Mutating a nanobody against an SMI1/KNR4 family protein

The target, an SMI1/KNR4 family protein from Pseudomonadota: MARDQTIYLLEKMKNRNSRDPNHGTQILGASEPLLEISTFADSFVRPLSPMLRSRFQFCGSWKNARLSQNWLSLTEIRDAKNNETLSKWVALRTENSYDNDPPGCVAAENCAVFSYNPYEPEETYLVWEDGKEEPLVWEYFGWDYLRFENLNHYLEYIVGDRTVDDSGRIQAEP

The starting nanobody: QVQLQESGGGLVQAGGSLRLSCAASGSLDSGAIVGWYRQAPGKQREFVAISYGGGTFYAGSVKGRFTISRDNAKNTVYLQMNSLEPEDTAVYYCNVFIGGVDYWGQGTQVTVSA

Backbone model:
Amino acid sequence: MARDQTIYLLEKMKNRNSRDPNHGTQILGASEPLLEISTFADSFVRPLSPMLRSRFQFCGSWKNARLSQNWLSLTEIRDAKNNETLSKWVALRTENSYDNDPPGCVAAENCAVFSYNPYEPEETYLVWEDGKEEPLVWEYFGWDYLRFENLNHYLEYIVGDRTVDDSGRIQAEP
Amino acid sequence: QVQLQESGGGLVQAGGSLRLSCAASGSLDSGAIVGWYRQAPGKQREFVAISYGGGTFYAGSVKGRFTISRDNAKNTVYLQMNSLEPEDTAVYYCNVFIGGVDYWGQGTQVTVSA
Repeated sequence: MARDQTIYLLEKMKNRNSRDPNHGTQILGASEPLLEISTFADSFVRPLSPMLRSRFQFCGSWKNARLSQNWLSLTEIRDAKNNETLSKWVALRTENSYDNDPPGCVAAENCAVFSYNPYEPEETYLVWEDGKEEPLVWEYFGWDYLRFENLNHYLEYIVGDRTVDDSGRIQAEP
Repeated sequence: QVQLQESGGGLVQAGGSLRLSCAASGSLDSGAIVGWYRQAPGKQREFVAISYGGGTFYAGSVKGRFTISRDNAKNTVYLQMNSLEPEDTAVYYCNVFIGGVDYWGQGTQVTVSA
């Protein structure tokens, strides 16, 4: 089998995080024998795309995967409404979504939460578009976001193999 | 431990204004998320406004009418409420979220008469 690019990037990300003295301590949970991801629509699930399959085969939960954001296991995504802090961030983001921004301005069956920071409103969402197998990745930092065409583009950015320009950032008005 | 004391509630006619204040017992650093929530009789507590990182979030029902602000030198959080409606009648709670922990005040009653 040819190299799995998503697994390679996840390993590179984990190793870079471990070498960074300013990065929080990572904790990786076991992968789960699940092949579907829950969306914001009640009882609506989507099959894992190839990149998402690799992500969730690599590990389940991943504390401090991306700075202070914890990457959620498939079970944690399914049970996101029971996570008090995550639910608070999702609600705030929903009430303050603009144009086509997730989660508030995207159909619930086309959106899932991917990760969150337990200390501040920082979350990442997956957004499915018609005709595309891989979802978009929207990473929020307070009032700003970055948008990526798929998980591999996001991982490439995280590990320094992809740059974004300032035009990919939209700062929310205070 | 952070202790919070709200003030400024009361009775006001529809269309009127009130300013709520919340004094905190310790220093509010820039990493603290400060906010206001409210609870009407028979309803769940709902988010009203949050201040974080130099910006603000508002519930849709109060956007454009309410303004949250903070004065870190005075360790005080404010909620300016304009164009009040009877539906704004509730107990208003000051909240500070820091270090993953919520701290709450005891609440102040706001009653908006028709």

The target site combined a helical stretch from E84 to N96, a segment from P118 to E122, and nearby loop residues including G142 and W143. It offered both aromatic surface and several glutamates. Residues are numbered sequentially along each chain, without an antibody numbering scheme. All structures and binding effects described here were computed, not measured.

Each variant was made from the template, meaning the best design so far, and compared with it. The first template was the starting nanobody, which could not be placed reliably on the target.

1. The first variant combined G55→R in CDR2 with G99→E/D102→N in CDR3. None of the original residues had contacts that could be assigned. Predicted binding was weaker, and the template was kept. The variant had no reliable placement either, so there was no structural explanation to offer.

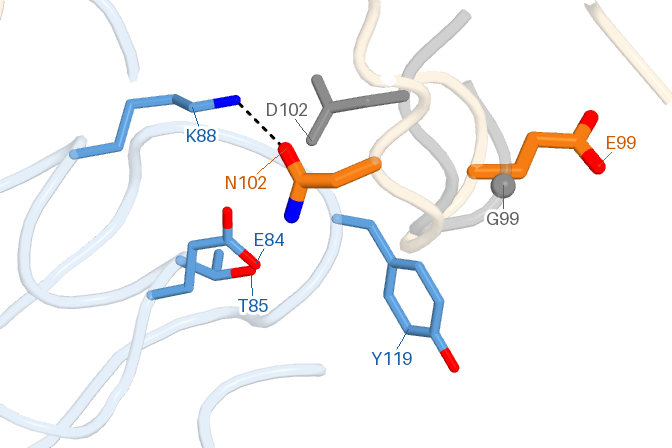
D102→N and G99→E are shown with target E84, T85, K88 and Y119, with old side chains gray, new ones orange and target residues blue, as in all close-ups. Each close-up shows one of several predicted models, with close polar atoms joined by dashes; some don't hold up in repeat predictions, and the text doesn't count them.

2. F57→Y added a hydroxyl to a CDR2 ring whose partners were undefined. Predicted affinity fell, and the mutation was dropped. With neither design docked convincingly, the cost could not be traced to a contact.

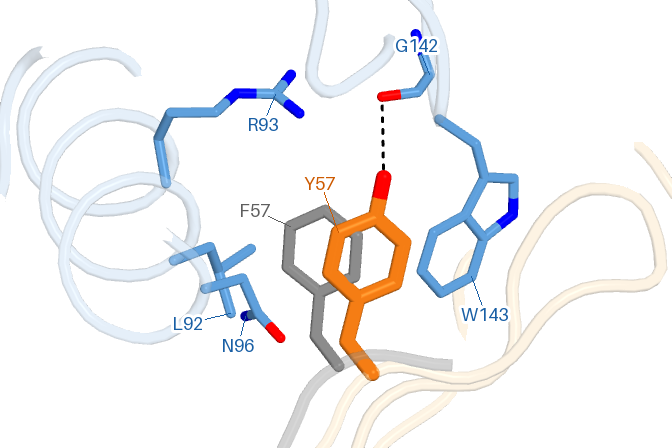
F57→Y is shown with target L92, R93, N96, G142 and W143.

3. G55→R/D102→N repeated two of the earlier mutations while leaving G99 alone, again with no established contacts to lose. This was a poorer predicted binder than the start, and its position remained uncertain. Omitting the glutamate had not been enough to make the combination useful.

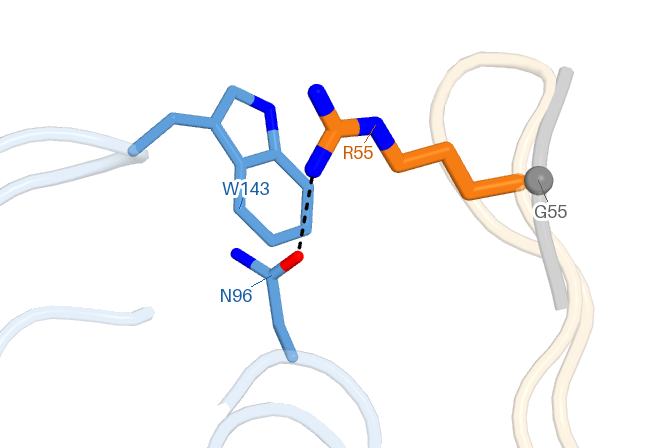
G55→R is shown with target N96 and W143.

4. F97→L/G99→E/D102→N altered three CDR3 residues, none with a known partner. Predicted binding was greatly improved, and this variant became the template. The nanobody now had a defined pose: L97 lay against target W89 and Y119, while E99 only grazed Y119. N102 rested on target E84 and hydrogen-bonded to E84, T85 and K88. An amide can both donate and accept hydrogen bonds, and probably suited the neighborhood of E84 better than a negative aspartate. Still, no single mutation could take the credit, since this variant differed from the first both in having L97 and in retaining G55.

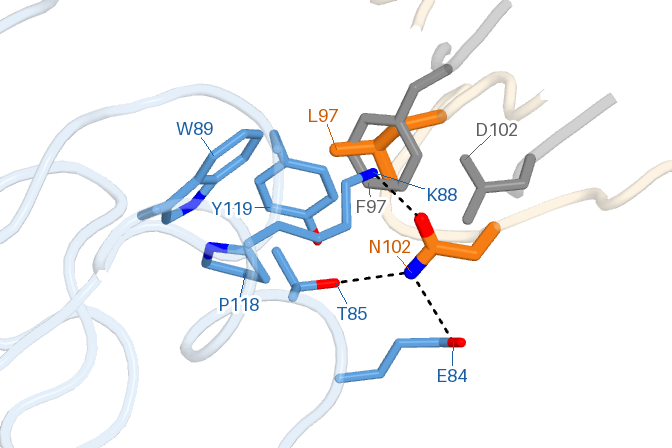
F97→L and D102→N are shown with target E84, T85, K88, W89, P118 and Y119.

5. I50→T put a smaller, polar residue in CDR2, where the isoleucine had lightly touched target W89 and L92. Predicted affinity fell sharply, and I50 stayed. The variant could no longer be placed with confidence. Slight as its contacts were, the isoleucine had probably covered a hydrophobic patch that threonine was too short and polar to match.

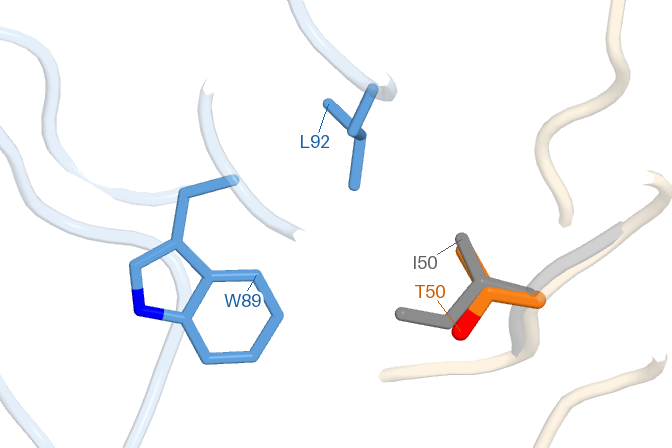
I50→T is shown with target W89 and L92.

6. G53→R gave a long, positive side chain to a CDR2 position that had just brushed target W143. Predicted binding was much stronger, and the mutation was carried forward. R53 formed a salt bridge with target E120, and the backbone of binder Y58 gained a hydrogen bond to target N96. As the only mutation, the arginine accounted for the gain, most likely by reaching a charge that glycine could not use.

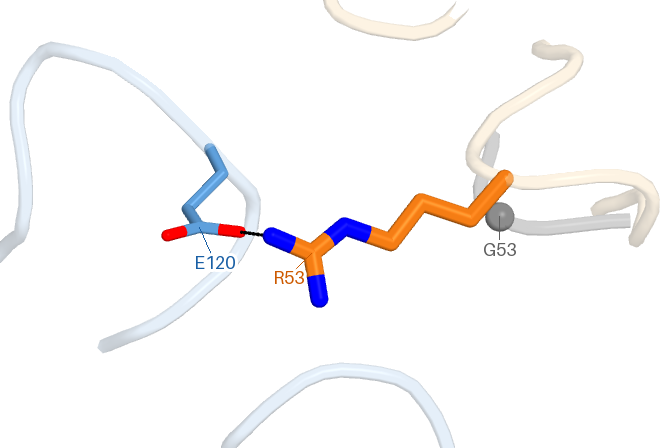
G53→R is shown with target E120.

7. I50→L/T56→P changed two more CDR2 residues. In the template, I50 sat against target L92, and T56 made glancing contact with W143. The result was a better predicted binder and became the new template. L50 engaged both target W89 and L92, whereas P56 only skimmed W143 and E173. Binder Y52 and F57 also settled against target G142. Leucine's different branching may have fitted the patch better, and proline may have stiffened the loop, but their contributions were not separated.

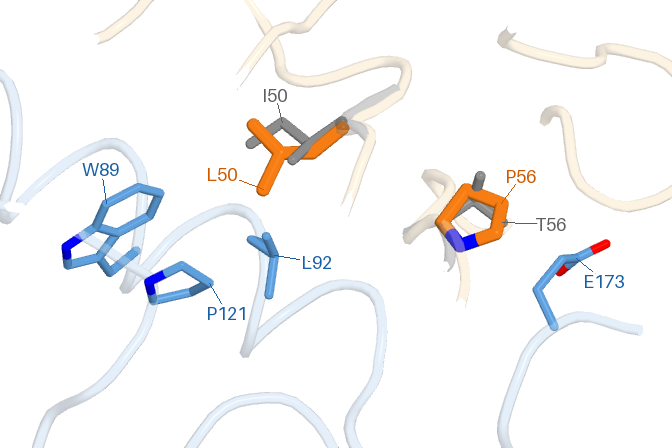
I50→L and T56→P are shown with target W89, L92, P121 and E173.

8. N102→H replaced the CDR3 amide that leaned on target E84 and hydrogen-bonded to E84, T85 and K88. Predicted binding was severely reduced, so the asparagine was retained. No dependable pose remained. Histidine can also donate and accept hydrogen bonds, but its larger ring presumably could not meet the same three partners.

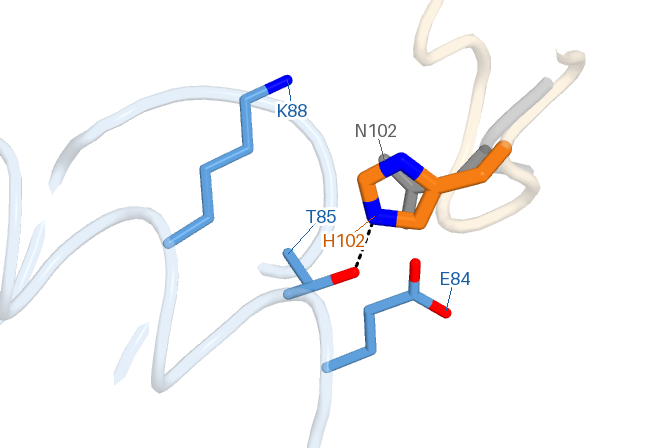
N102→H is shown with target E84, T85 and K88.

9. Y52→N/G55→K/G100→Y spanned CDR2 and CDR3. Y52 had hydrogen-bonded to target E120 and lain against P121, G142 and W143. The G55 backbone had bonded to W143, and G100 had been at the fringe of P118 and Y119. This was a far poorer predicted binder, with no clear placement, and it was discarded. Losing the tyrosine's broad contact was a plausible cause, though either glycine replacement could also have contributed.

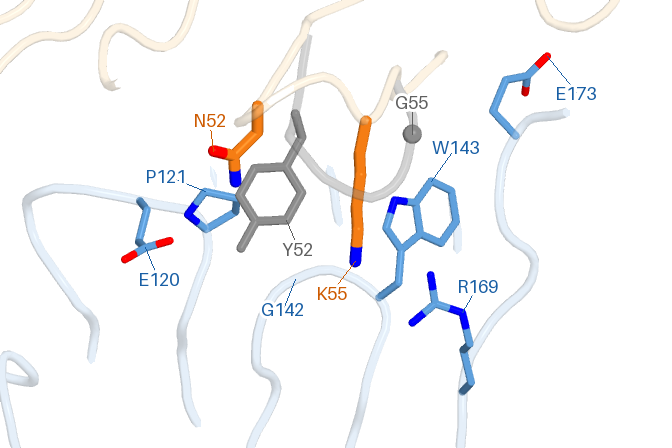
Y52→N and G55→K are shown with target E120, P121, G142, W143, R169 and E173.

10. I33→F/G54→L enlarged two lightly engaged residues: I33 in CDR1, near target W89 and Y119, and G54 in CDR2, near W143 and R169. Predicted affinity fell steeply, and neither mutation was kept. The binding orientation became uncertain. Light contact need not mean spare room, and either larger side chain may have crowded the interface.

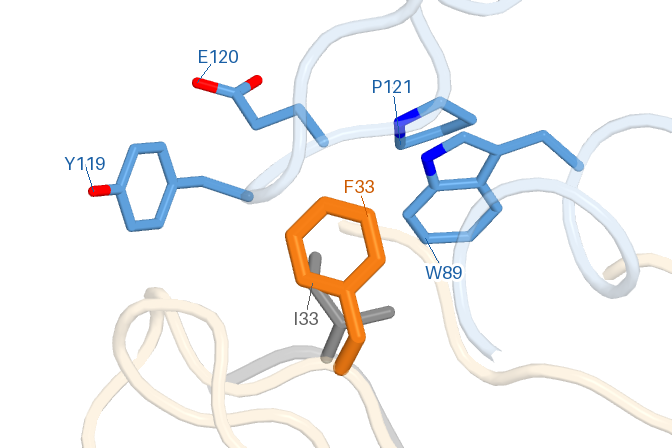
I33→F is shown with target W89, Y119, E120 and P121.

11. G55→S/G100→K replaced the glycine whose backbone bonded to target W143 and the one bordering P118 and Y119. Predicted binding was much weaker, and the template stood. The variant lacked a credible pose. Glycine permits backbone angles that other residues disfavor, which may have mattered in either loop.

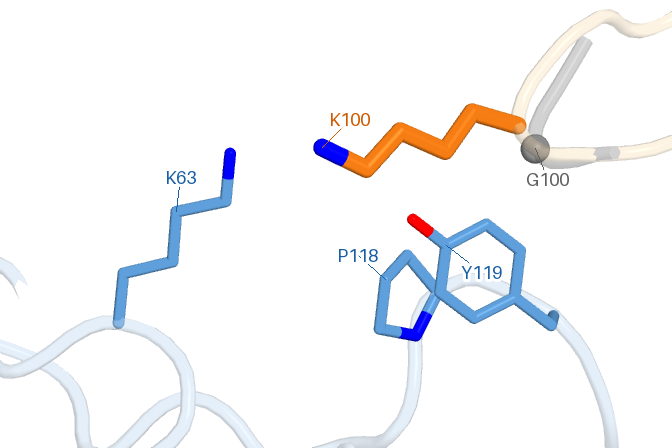
G100→K is shown with target K63, P118 and Y119.

12. L50→F introduced an aromatic ring where leucine nestled against target W89 and L92. Predicted affinity fell a long way, and leucine remained. The complex was no longer well defined. Taken with the threonine variant, this suggested that the position needed a medium-sized hydrophobic side chain, with phenylalanine too bulky or too rigid.

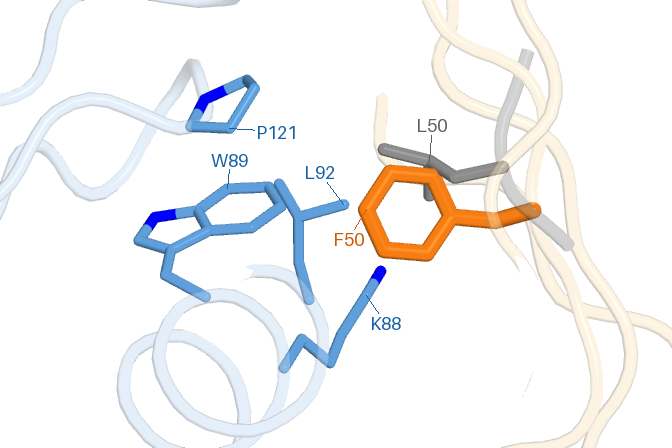
L50→F is shown with target K88, W89, L92 and P121.

13. G55→Q/F57→Y changed the glycine bonded to target W143 and the ring that contacted L92, N96, G142 and W143. Predicted binding was greatly reduced, and the pair was rejected. A pose survived, in which Q55 lay against W143 without the backbone hydrogen bond, and Y57 kept only L92 and W143. Binder L50 lost target W89 and L92, and binder K63 lost its hydrogen bond to target Y98. The added bulk seemed to have shifted the wider interface. F57→Y alone had also been unfavorable, although in the starting nanobody.

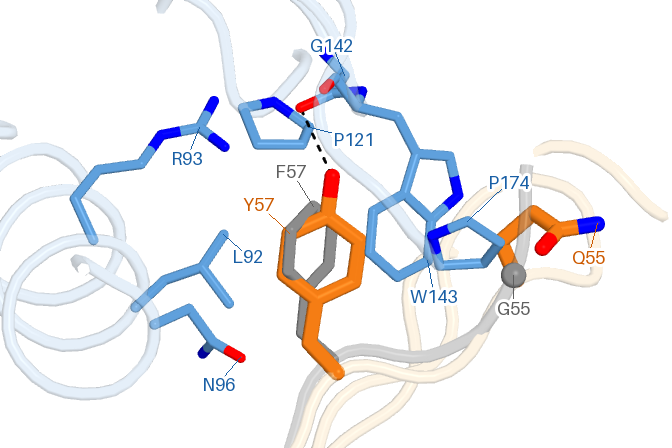
F57→Y and G55→Q are shown with target L92, R93, N96, P121, G142, W143 and P174.

14. F57→Q/G100→I exchanged the ring lying among target L92, N96, G142 and W143 for an amide, and added a branched side chain beside P118 and Y119. The variant was a much poorer predicted binder and was set aside. It could not be docked reliably. Glutamine probably made a poor substitute for the flat hydrophobic ring, but isoleucine may also have strained CDR3.

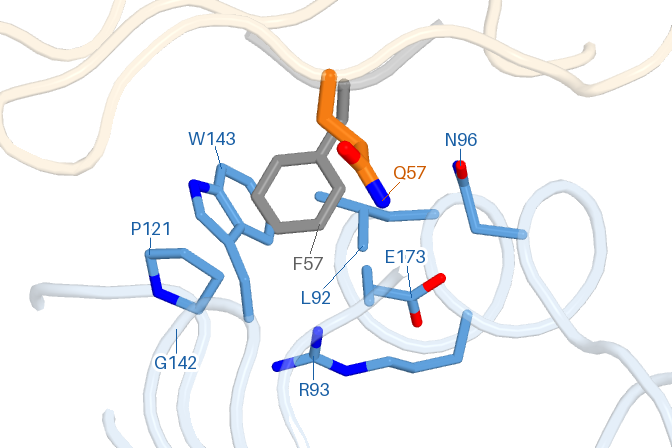
F57→Q is shown with target L92, R93, N96, P121, G142, W143 and E173.

15. E99→K reversed the charge of a CDR3 residue that made only marginal contact with target Y119. Predicted binding was far weaker, so E99 was kept. The lysine grazed Y119 much as the glutamate had, while binder L50 lost contact with target W89. The local contacts did not explain so large an effect; an influence on loop shape or longer-range electrostatics was possible.

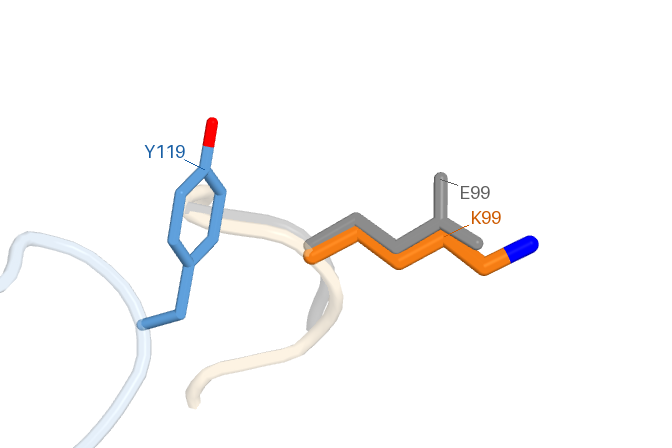
E99→K is shown with target Y119.

16. L50→F/G54→Q/G100→L enlarged the leucine against target W89 and L92, along with the glycines near W143 and R169 and near P118 and Y119. Predicted affinity fell heavily, leaving the template in place. No trustworthy pose emerged. Because L50→F had been very damaging by itself, the result said little about either glycine.

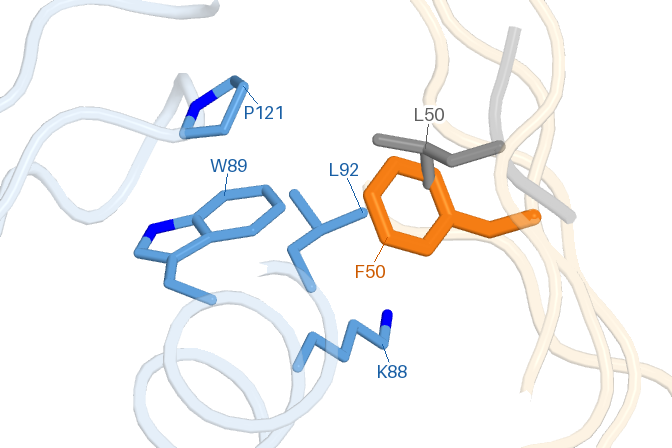
L50→F is shown with target K88, W89, L92 and P121.

17. Y52→F/F57→W kept both CDR2 positions aromatic. Y52 had hydrogen-bonded to target E120 and touched P121, G142 and W143, while F57 had met L92, N96, G142 and W143. Predicted binding was drastically reduced, and both original residues stayed. The variant's placement was unresolved. Phenylalanine lacked the hydroxyl to bond with E120, and tryptophan may have been too large, so either could have been responsible.

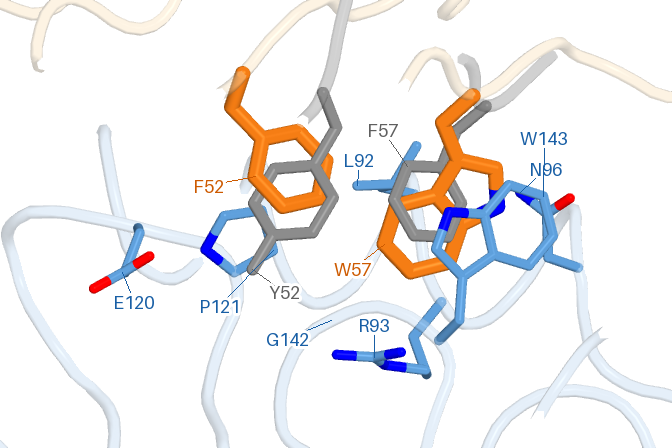
F57→W and Y52→F are shown with target L92, R93, N96, E120, P121, G142 and W143.

18. G55→Q/F57→H replaced the glycine bonded to target W143 and put a smaller, polar ring against L92, N96, G142 and W143. Predicted binding was again much weaker, and the mutations were not adopted. No firm binding mode was found. Histidine may have matched this largely nonpolar surface poorly, although G55→Q was shared with variant 13 and could have contributed to both losses.

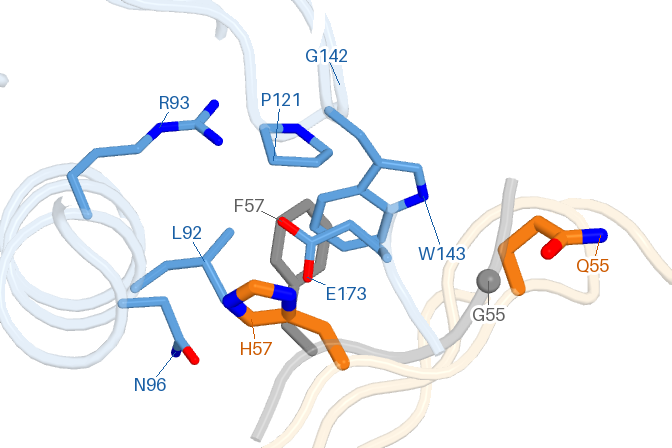
F57→H and G55→Q are shown with target L92, R93, N96, P121, G142, W143 and E173.

The best design was variant 7, which carried I50→L/G53→R/T56→P/F97→L/G99→E/D102→N. It was a far better predicted binder than the start and had a confidently modelled interface.

Its sequence: QVQLQESGGGLVQAGGSLRLSCAASGSLDSGAIVGWYRQAPGKQREFVALSYRGGPFYAGSVKGRFTISRDNAKNTVYLQMNSLEPEDTAVYYCNVLIEGVNYWGQGTQVTVSA

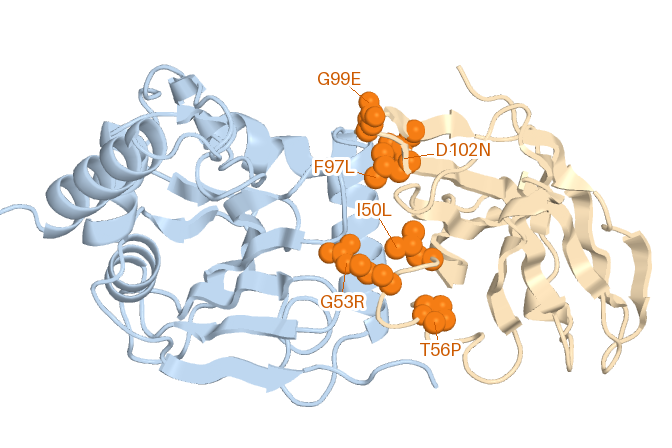
The whole final complex is shown with the target pale blue, the binder pale orange and the side chains that differ from the start as orange spheres.

The predictions favored a closely fitted hydrophobic center with polar contacts around it. Binder L50 and L97 supplied medium-sized aliphatic side chains against target W89, extending to L92 and Y119 respectively, and binder F57 bridged target L92 and W143. Target E120 was best served by a positive arginine at binder position 53 alongside a tyrosine at 52. Target E84, T85 and K88 suited a compact amide at binder position 102.

Unmutated binder residues completed the interface, though their importance was not tested. Y37 and N95 met target K88, and W104 met E84. Binder F47 and residues 58 to 60 lined the target helix from L92 to N96, while binder K63 hydrogen-bonded to target N96 and Y98.

On the binder, the predictions argued against threonine or phenylalanine at 50, histidine at 102 and lysine at 99. They also favored keeping I33, Y52, F57 and the glycines at 54, 55 and 100, with the caution that, F57→Y in the start aside, these were only replaced in combinations. Extra bulk at the lightly touching positions was generally a poor bet, the exception for a glycine being position 53, where the new side chain found a complementary charge.